User: The target is the bacterial transcription antitermination protein NusB: MAAPNIRRRTRQAAVQALYQWQMTQQPIDVICDQFRLRVSAKKIDHDFFGELLLGVSSDIEAIDALLAPVTDRPITELDPVERAILRLAVFELRSQIQTPWRVVIDEAVNLALVFGAEQSHRFVNGVLDKLARKTRPDVEGDSGSTLAPATKSAPPAK
The starting nanobody is: EVQLVESGGGVVQPGGSLRLSCAASGFTVSKSAMSWVRQAPGKGPEWVSSIFRLGDYELYADSVKGRFTISRDNSKNTLYLQMNSLRPEDTALYYCARDGAGSSSRGFSVSSQGTLVTVSS

Modelled complex:
Amino acid sequence: MAAPNIRRRTRQAAVQALYQWQMTQQPIDVICDQFRLRVSAKKIDHDFFGELLLGVSSDIEAIDALLAPVTDRPITELDPVERAILRLAVFELRSQIQTPWRVVIDEAVNLALVFGAEQSHRFVNGVLDKLARKTRPDVEGDSGSTLAPATKSAPPAK
Amino acid sequence: EVQLVESGGGVVQPGGSLRLSCAASGFTVSKSAMSWVRQAPGKGPEWVSSIFRLGDYELYADSVKGRFTISRDNSKNTLYLQMNSLRPEDTALYYCARDGAGSSSRGFSVSSQGTLVTVSS
């Protein structure tokens, strides 16, 4: 696992890359390659960066479905910065099982402090806290630090 | 009250240059992600460029990369777009917008009347 400063900078680069992805028609792998050429592997973890970008892009429909009930408007109407931060955080909650959900939310709040407007961190915190409450209502000691996919009912029979 | 006022548009020949300005009041430009968006006649809005809150990264649409430069002057609370090597397809109404304003935004937080750029021979 990369050092905490490197992982934080990697998330910052991921927000910028996801913002670019949202605003352009560029394929995510092209954007990933552009950032890897621009940003030194001494400053960010290139493997973690790729994991974040490819993970969000390939799971985008499920990520947006989880966000839709906990935002006050459609995902496409959110500020692009906040949308990128929220999409990244939901991906991490679902896939980074070794990272406690509180840590994921704290990092998302930090991203909002870095990139967003003065109130963006409050908005991001509120959305993600509401998401956590809807899927894991105050169960301490739950083995799942990872947010489960949004389904309204019991998993379908196998 | 938040206001954005664009200026610097005009009529220019292909290959020419213009510098657009966006004077902001009611908020601090350096504490927000800021964008330029353009709307050509009869078309929907097209994102052009963004600069993030800390100013360590600028993004450009492929159609303008290498020709346009986004910047800001924090002492004047003003966002700029330097447009070089202008082409007829750059003809549009150009707006600046505040990004990342939080809980009430619709894609971009605040837009304005814009400034018209016409590139024709």
């Amino acid at each position: 696992m990369a050092a905490p400063n490197i992982r934080r900078r990697t998330r910052q680069a991921a927000v910028q890359a996801l913002y670019q992805w949202q605003m352009t028609q560029q394929p995510i792998d092209v954007i990933c390659d552009q950032f890897r050429l621009r940003v030194s592997a001494k400053k960010i973890d290139h493997d973690f960066f790729g994991e974040l970008l490819l993970g969000v892009s390939s799971d985008i429909e499920a990520i947006d479905a989880l966000l839709a009930p906990v935002t006050d408007r459609p995902i496409t109407e959110l500020d692009p910065v906040e949308r990128a931060i929220l999409r990244l955080a939901v991906f991490e909650l679902r896939s980074q099982i070794q990272t406690p959900w509180r840590v994921v939310i704290d990092e998302a709040v930090n991203l909002a402090l870095v990139f967003g407007a003065e109130q963006s961190h409050r908005f991001v915190n509120g959305v993600l806290d509401k998401l956590a409450r809807k899927t894991r209502p105050d169960v301490e000691g739950d083995s799942g630090s990872t947010l489960a996919p949004a389904t309204k009912s019991a998993p379908p029979a196998k | 009250e938040v206001q954005l006022v664009e200026s610097g548009g005009g009529v220019v020949q292909p290959g020419g240059s213009l510098r657009l300005s966006c004077a902001a009041s009611g908020f601090t430009v350096s504490k927000s992600a800021m964008s330029w968006v353009r709307q050509a006649p009869g078309k929907g809005p097209e994102w052009v460029s963004s600069i993030f809150r800390l100013g360590d990264y600028e993004l450009y649409a492929d159609s303008v990369k290498g020709r346009f430069t986004i910047s800001r002057d924090n002492s004047k609370n003003t966002l700029y777009l330097q447009m070089n090597s202008l082409r007829p397809e750059d003809t549009a109404l150009y707006y600046c917008a505040r990004d990342g304003a939080g809980s009430s935004s619709r894609g971009f937080s605040v837009s304005s009347q814009g400034t018209l750029v016409t590139v024709s021979s």
Where do they meet?

Advisor: The modelled site is mostly helical, including NusB's Gln16, Tyr19, Met23, Val114 and Phe115, with Asp79 and Ala117 in loops. Numbering is sequential along each chain, without an antibody scheme. All structures and outcomes here are computed predictions, not assay results.

User: The first trial is D56E+Y57F. Binder Asp56 has no steady contact, while Tyr57 rests against target Gln16, Phe35 and Arg38. Does this make a better binder?

Advisor: Yes, a far better one by prediction, and it becomes the template for further mutations. Glu56 stays free, while Phe57 meets target Gln16, Val114 and Phe115. Binder Lys31 gains a salt bridge to target Glu118. The ring may suit this hydrophobic patch, but neither mutation can be credited alone.

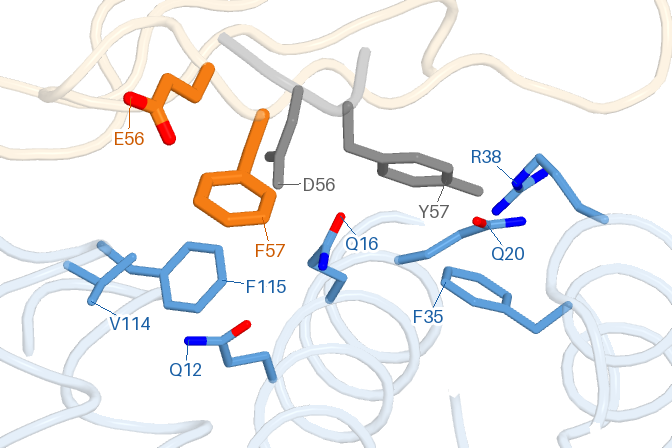
D56E+Y57F, with old side chains gray, new ones orange and target residues, including Gln16, Val114 and Phe115, blue. Throughout, dashed lines are the polar contacts of just the one model drawn; a bond that most other predictions lack is treated as absent in the text.

User: In L59F+G100E, binder Leu59 starts against target Gln16, Tyr19 and Phe35, and Gly100 grazes Asp79. What is your best estimate of the effect on binding?

Advisor: Greatly weakened, by this estimate. No reliable pose emerges. Phenylalanine might crowd the site, or target Asp79 might repel the glutamate.

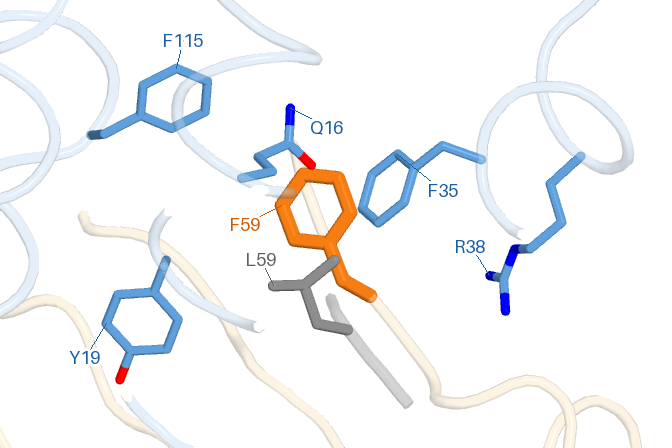
L59F with target Gln16, Tyr19 and Phe35.

User: For A33K+R53Y, binder Ala33 brushes target Val81, while Arg53 hydrogen-bonds to the target backbone at Leu113 and Gly116. Variant and template bind about equally: true or false?

Advisor: False; the variant is predicted to bind far worse, and its placement is uncertain. Lysine may not fit where alanine does, and tyrosine probably cannot reproduce arginine's hydrogen bonds.

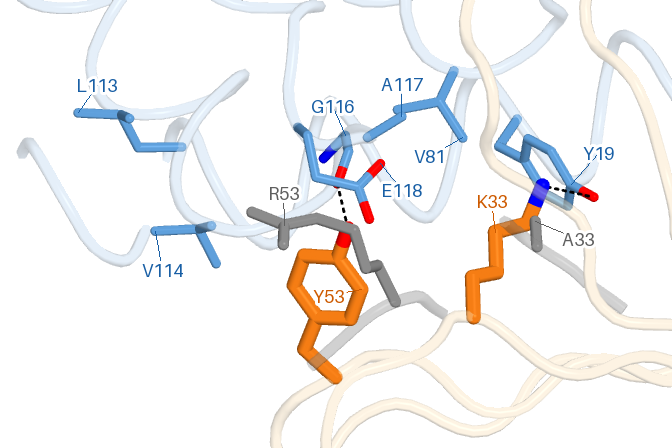
A33K+R53Y with target Val81, Leu113 and Gly116.

User: What does S50I+F52V do to binding? Binder Ser50 hydrogen-bonds to target Tyr19, and Phe52 lies against target Tyr19, Val81 and Phe115.

Advisor: It sharply weakens predicted binding, leaving no dependable pose. Valine plausibly underfills the ring's hydrophobic seat, though isoleucine's bulk could also matter.

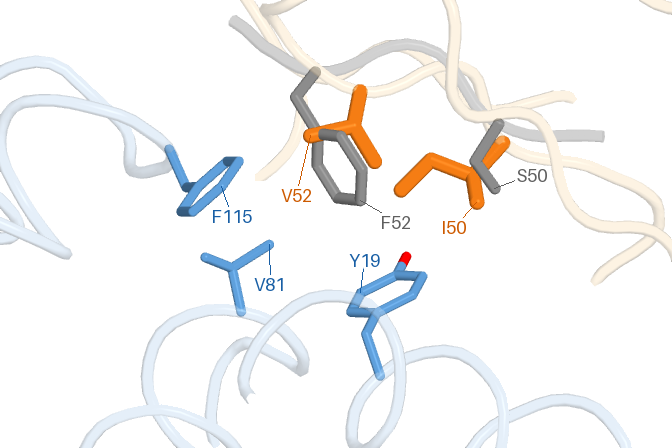
S50I+F52V with target Tyr19, Val81 and Phe115.

User: Does F57T+D99L improve the binder? Phe57 covers target Gln16, Val114 and Phe115, while Asp99 hydrogen-bonds to target Tyr19 and touches Pro80.

Advisor: No, it is predicted to be much worse. The new contacts are unclear, but giving up both an aromatic surface and a hydrogen-bond acceptor is a likely cost.

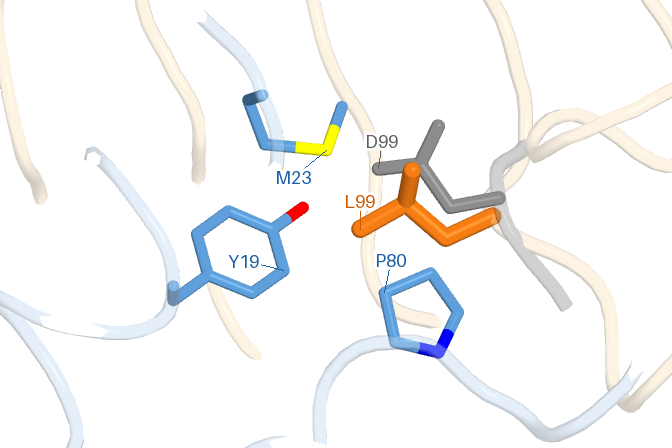
D99L, overlaid on the template's pose, with target Tyr19, Met23 and Pro80.

User: R53E+F57N replaces the arginine holding the target backbone and the ring on target Val114 and Phe115. Would you estimate that it strengthens, weakens or preserves binding?

Advisor: Weakens it greatly, by this estimate. The pose shifts: Glu53 only skims target Val114, Asn57 hydrogen-bonds to target Arg38, and the salt bridge to target Glu118 disappears. Glutamate cannot donate hydrogen bonds to backbone carbonyls and asparagine offers little hydrophobic surface, so both may contribute.

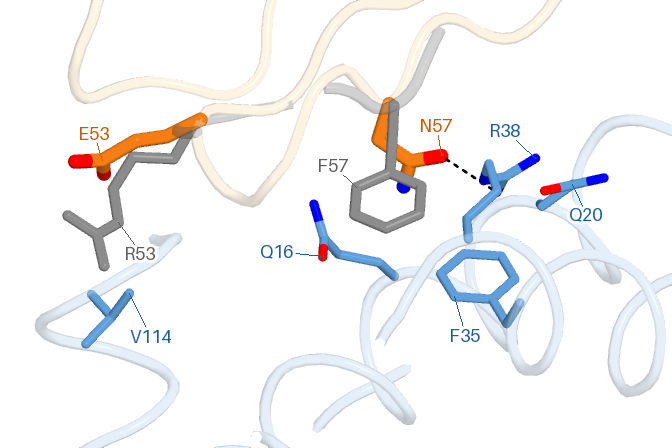
R53E+F57N, with the template overlaid on the new pose, and target Arg38, Val114 and Phe115.

User: R53F+D99F replaces the binder's hydrogen-bonding partners for the target's Leu113 and Gly116 backbone and its Tyr19. Claim: binding stays about equal. True or false?

Advisor: False; computed binding is far worse. In a shifted pose, Phe53 meets target Val114 and Phe115, and Phe99 meets target Gln16, Tyr19, Val81 and Phe115. This packing apparently cannot repay the lost polar contacts, which include binder Ser50's bond to Tyr19 and binder Lys31's salt bridge.

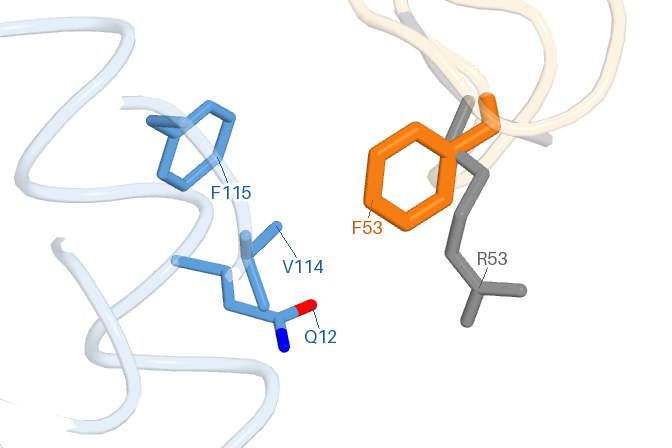
R53F, with the template overlaid on the new pose, and target Gln12, Val114 and Phe115.

User: What does L54V+G100W do? Binder Leu54 leans on target Val114, and Gly100 lightly touches target Asp79.

Advisor: It weakens predicted binding severely, with no trustworthy pose. Tryptophan may be too large for glycine's place, and the shorter valine may lose packing.

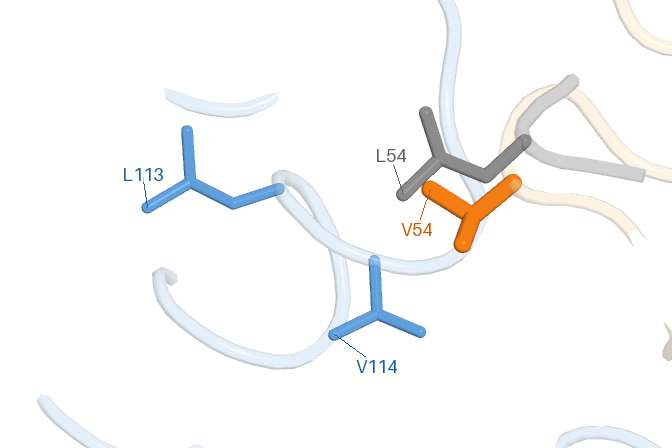
L54V with target Leu113 and Val114.

User: In S50V+G55E, binder Ser50 starts out touching and hydrogen-bonding to target Tyr19, while Gly55 has no steady partner. Is this a better binder?

Advisor: Yes, far better in the prediction, and it becomes the template. Val50 sits against Tyr19 without the hydrogen bond, and Glu55 makes no lasting contact. New hydrogen bonds join binder Arg53, Asp62 and Lys65 to the target's Ala117 backbone, Gln26 and Gln34, respectively. A small hydrophobic group may suit the tyrosine ring, though Glu55 could help indirectly.

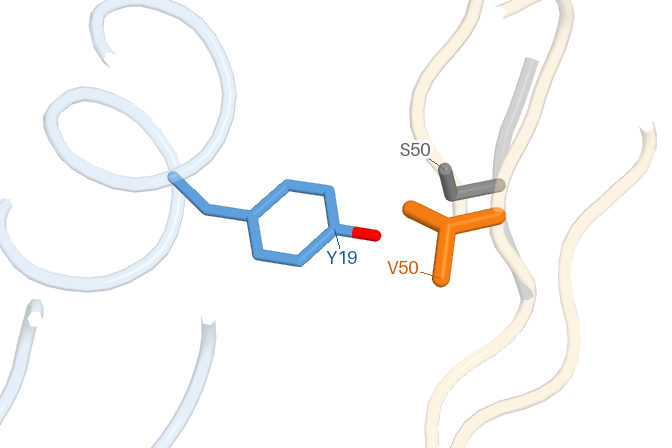
S50V with target Tyr19.

User: K31L+F52V changes the lysine paired with target Glu118 and the ring against target Tyr19, Val81 and Phe115. What is your estimate for binding?

Advisor: Much weaker, by this estimate, and the binder cannot be placed confidently. Leucine cannot form the salt bridge. Both variants containing F52V fare badly, suggesting that the ring matters, although neither isolates it.

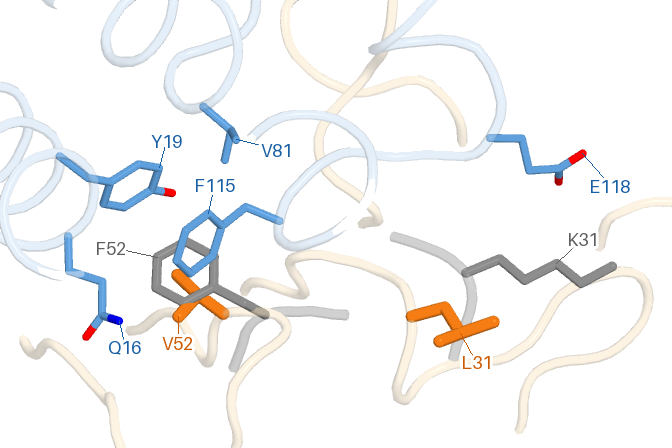
K31L+F52V with target Tyr19, Val81, Phe115 and Glu118.

User: E58T+S109D alters binder residues with no steady target contact. It binds about as well as the template: true or false?

Advisor: False; it is predicted to bind better and becomes the template. Thr58 just brushes target Gln16, and Asp109 has no stable partner. Elsewhere, binder Ala101 meets target Arg73, and binder Gly102 forms a backbone-to-backbone hydrogen bond with target Glu77. The mutated residues' own contacts do not explain the gain.

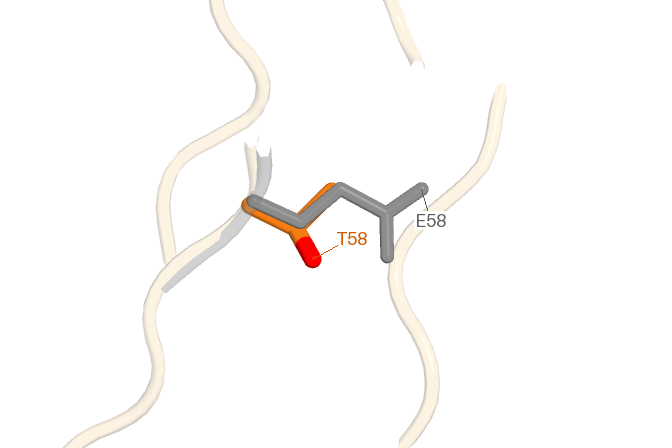
E58T, with no target residue near enough to draw.

User: What does L59N+G100S do to binding? Binder Leu59 contacts target Gln16 and Tyr19, while Gly100 skims target Glu77 through Pro80.

Advisor: It greatly weakens modelled binding. Asn59 hydrogen-bonds to target Gln20 and touches Phe35, while Ser100 grazes target Asp79 and Pro80. Binder Asp62 loses its bond to target Gln26, and Ala101 leaves target Arg73. Losing leucine's packing or glycine's flexibility could be responsible.

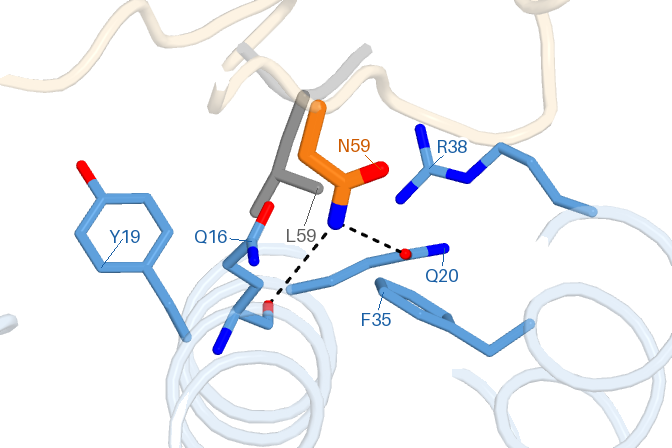
L59N with target Gln16, Tyr19, Gln20 and Phe35.

User: L59F+G100P changes that same leucine on target Tyr19 and glycine beside target Asp79. Does it make a better binder?

Advisor: No, a far worse one by prediction, with no settled pose. Proline may distort the loop, or phenylalanine may crowd the helix. Each Gly100 replacement so far fares badly, but always alongside another mutation.

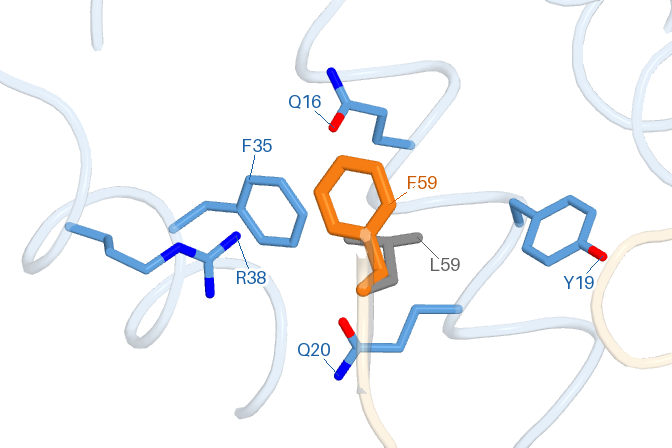
L59F, overlaid on the template's pose, with target Gln16, Tyr19 and Phe35.

User: For V29I+K31R, binder Val29 has no regular contact, and Lys31 lies against target Glu118 in a salt bridge. Would you expect stronger, weaker or preserved binding?

Advisor: Preserved, by this estimate, so the template stays. Ile29 remains out of steady contact and Arg31 keeps the bridge, suggesting that either positive side chain serves.

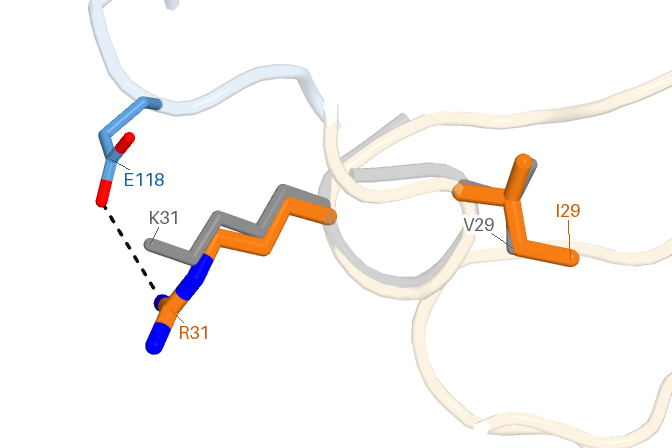
V29I+K31R with target Glu118.

User: In L54K+F57Y, binder Leu54 starts on target Val114, and Phe57 on target Gln16, Val114 and Phe115. Claim: variant and template bind about equally. True or false?

Advisor: True, about equally in the prediction, and the template is kept. Both new residues retain those contacts, and Tyr57 adds a hydrogen bond to target Gln12. Lysine's hydrocarbon stem probably stands in for leucine. Tyrosine seems acceptable here, which cautions against attributing the first trial's gain simply to removing its hydroxyl.

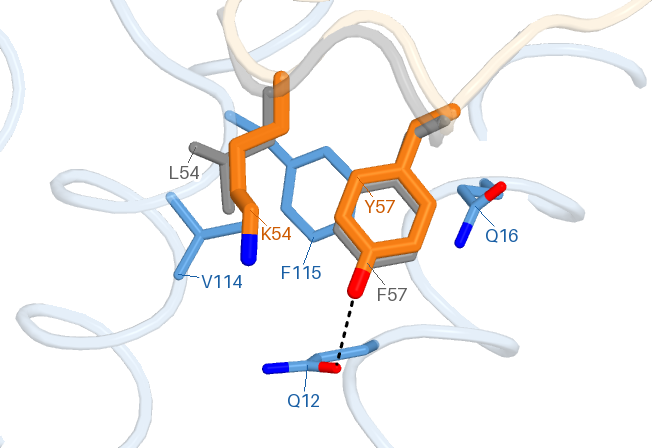
L54K+F57Y with target Gln12, Gln16, Val114 and Phe115.

User: Which design is best overall?

Advisor: The template carrying S50V+G55E+D56E+Y57F+E58T+S109D, which has a confidently modelled interface and is predicted to bind far better than the start.
Its sequence is: EVQLVESGGGVVQPGGSLRLSCAASGFTVSKSAMSWVRQAPGKGPEWVSVIFRLEEFTLYADSVKGRFTISRDNSKNTLYLQMNSLRPEDTALYYCARDGAGSSSRGFDVSSQGTLVTVSS

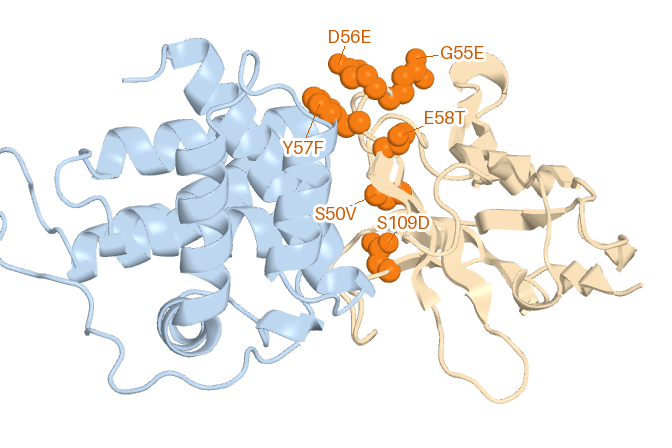
The final complex, with the target pale blue, the binder pale orange and side chains that differ from the start as orange spheres.

User: What does this target want from a binder?

Advisor: The predictions favor surrounding target Tyr19 with hydrophobic side chains, here binder Trp47, Val50, Phe52 and Leu59, while binder Ser35 and Asp99 hydrogen-bond to it. They favor aromatic rings at binder positions 52 and 57 against target Phe115, and leucine or lysine at 54 against target Val114. Around that core, they favor binder Arg53 for the target backbone at Leu113 and Gly116, a positive charge at binder position 31 for target Glu118, and binder Gly100 beside the target's Asp79 loop.

They disfavor shrinking the binder's rings at 52 and 57, replacing Arg53 or Gly100, making position 99 hydrophobic, and putting phenylalanine or asparagine at 59. Because the mutations come in pairs, each of these single-position preferences remains an inference.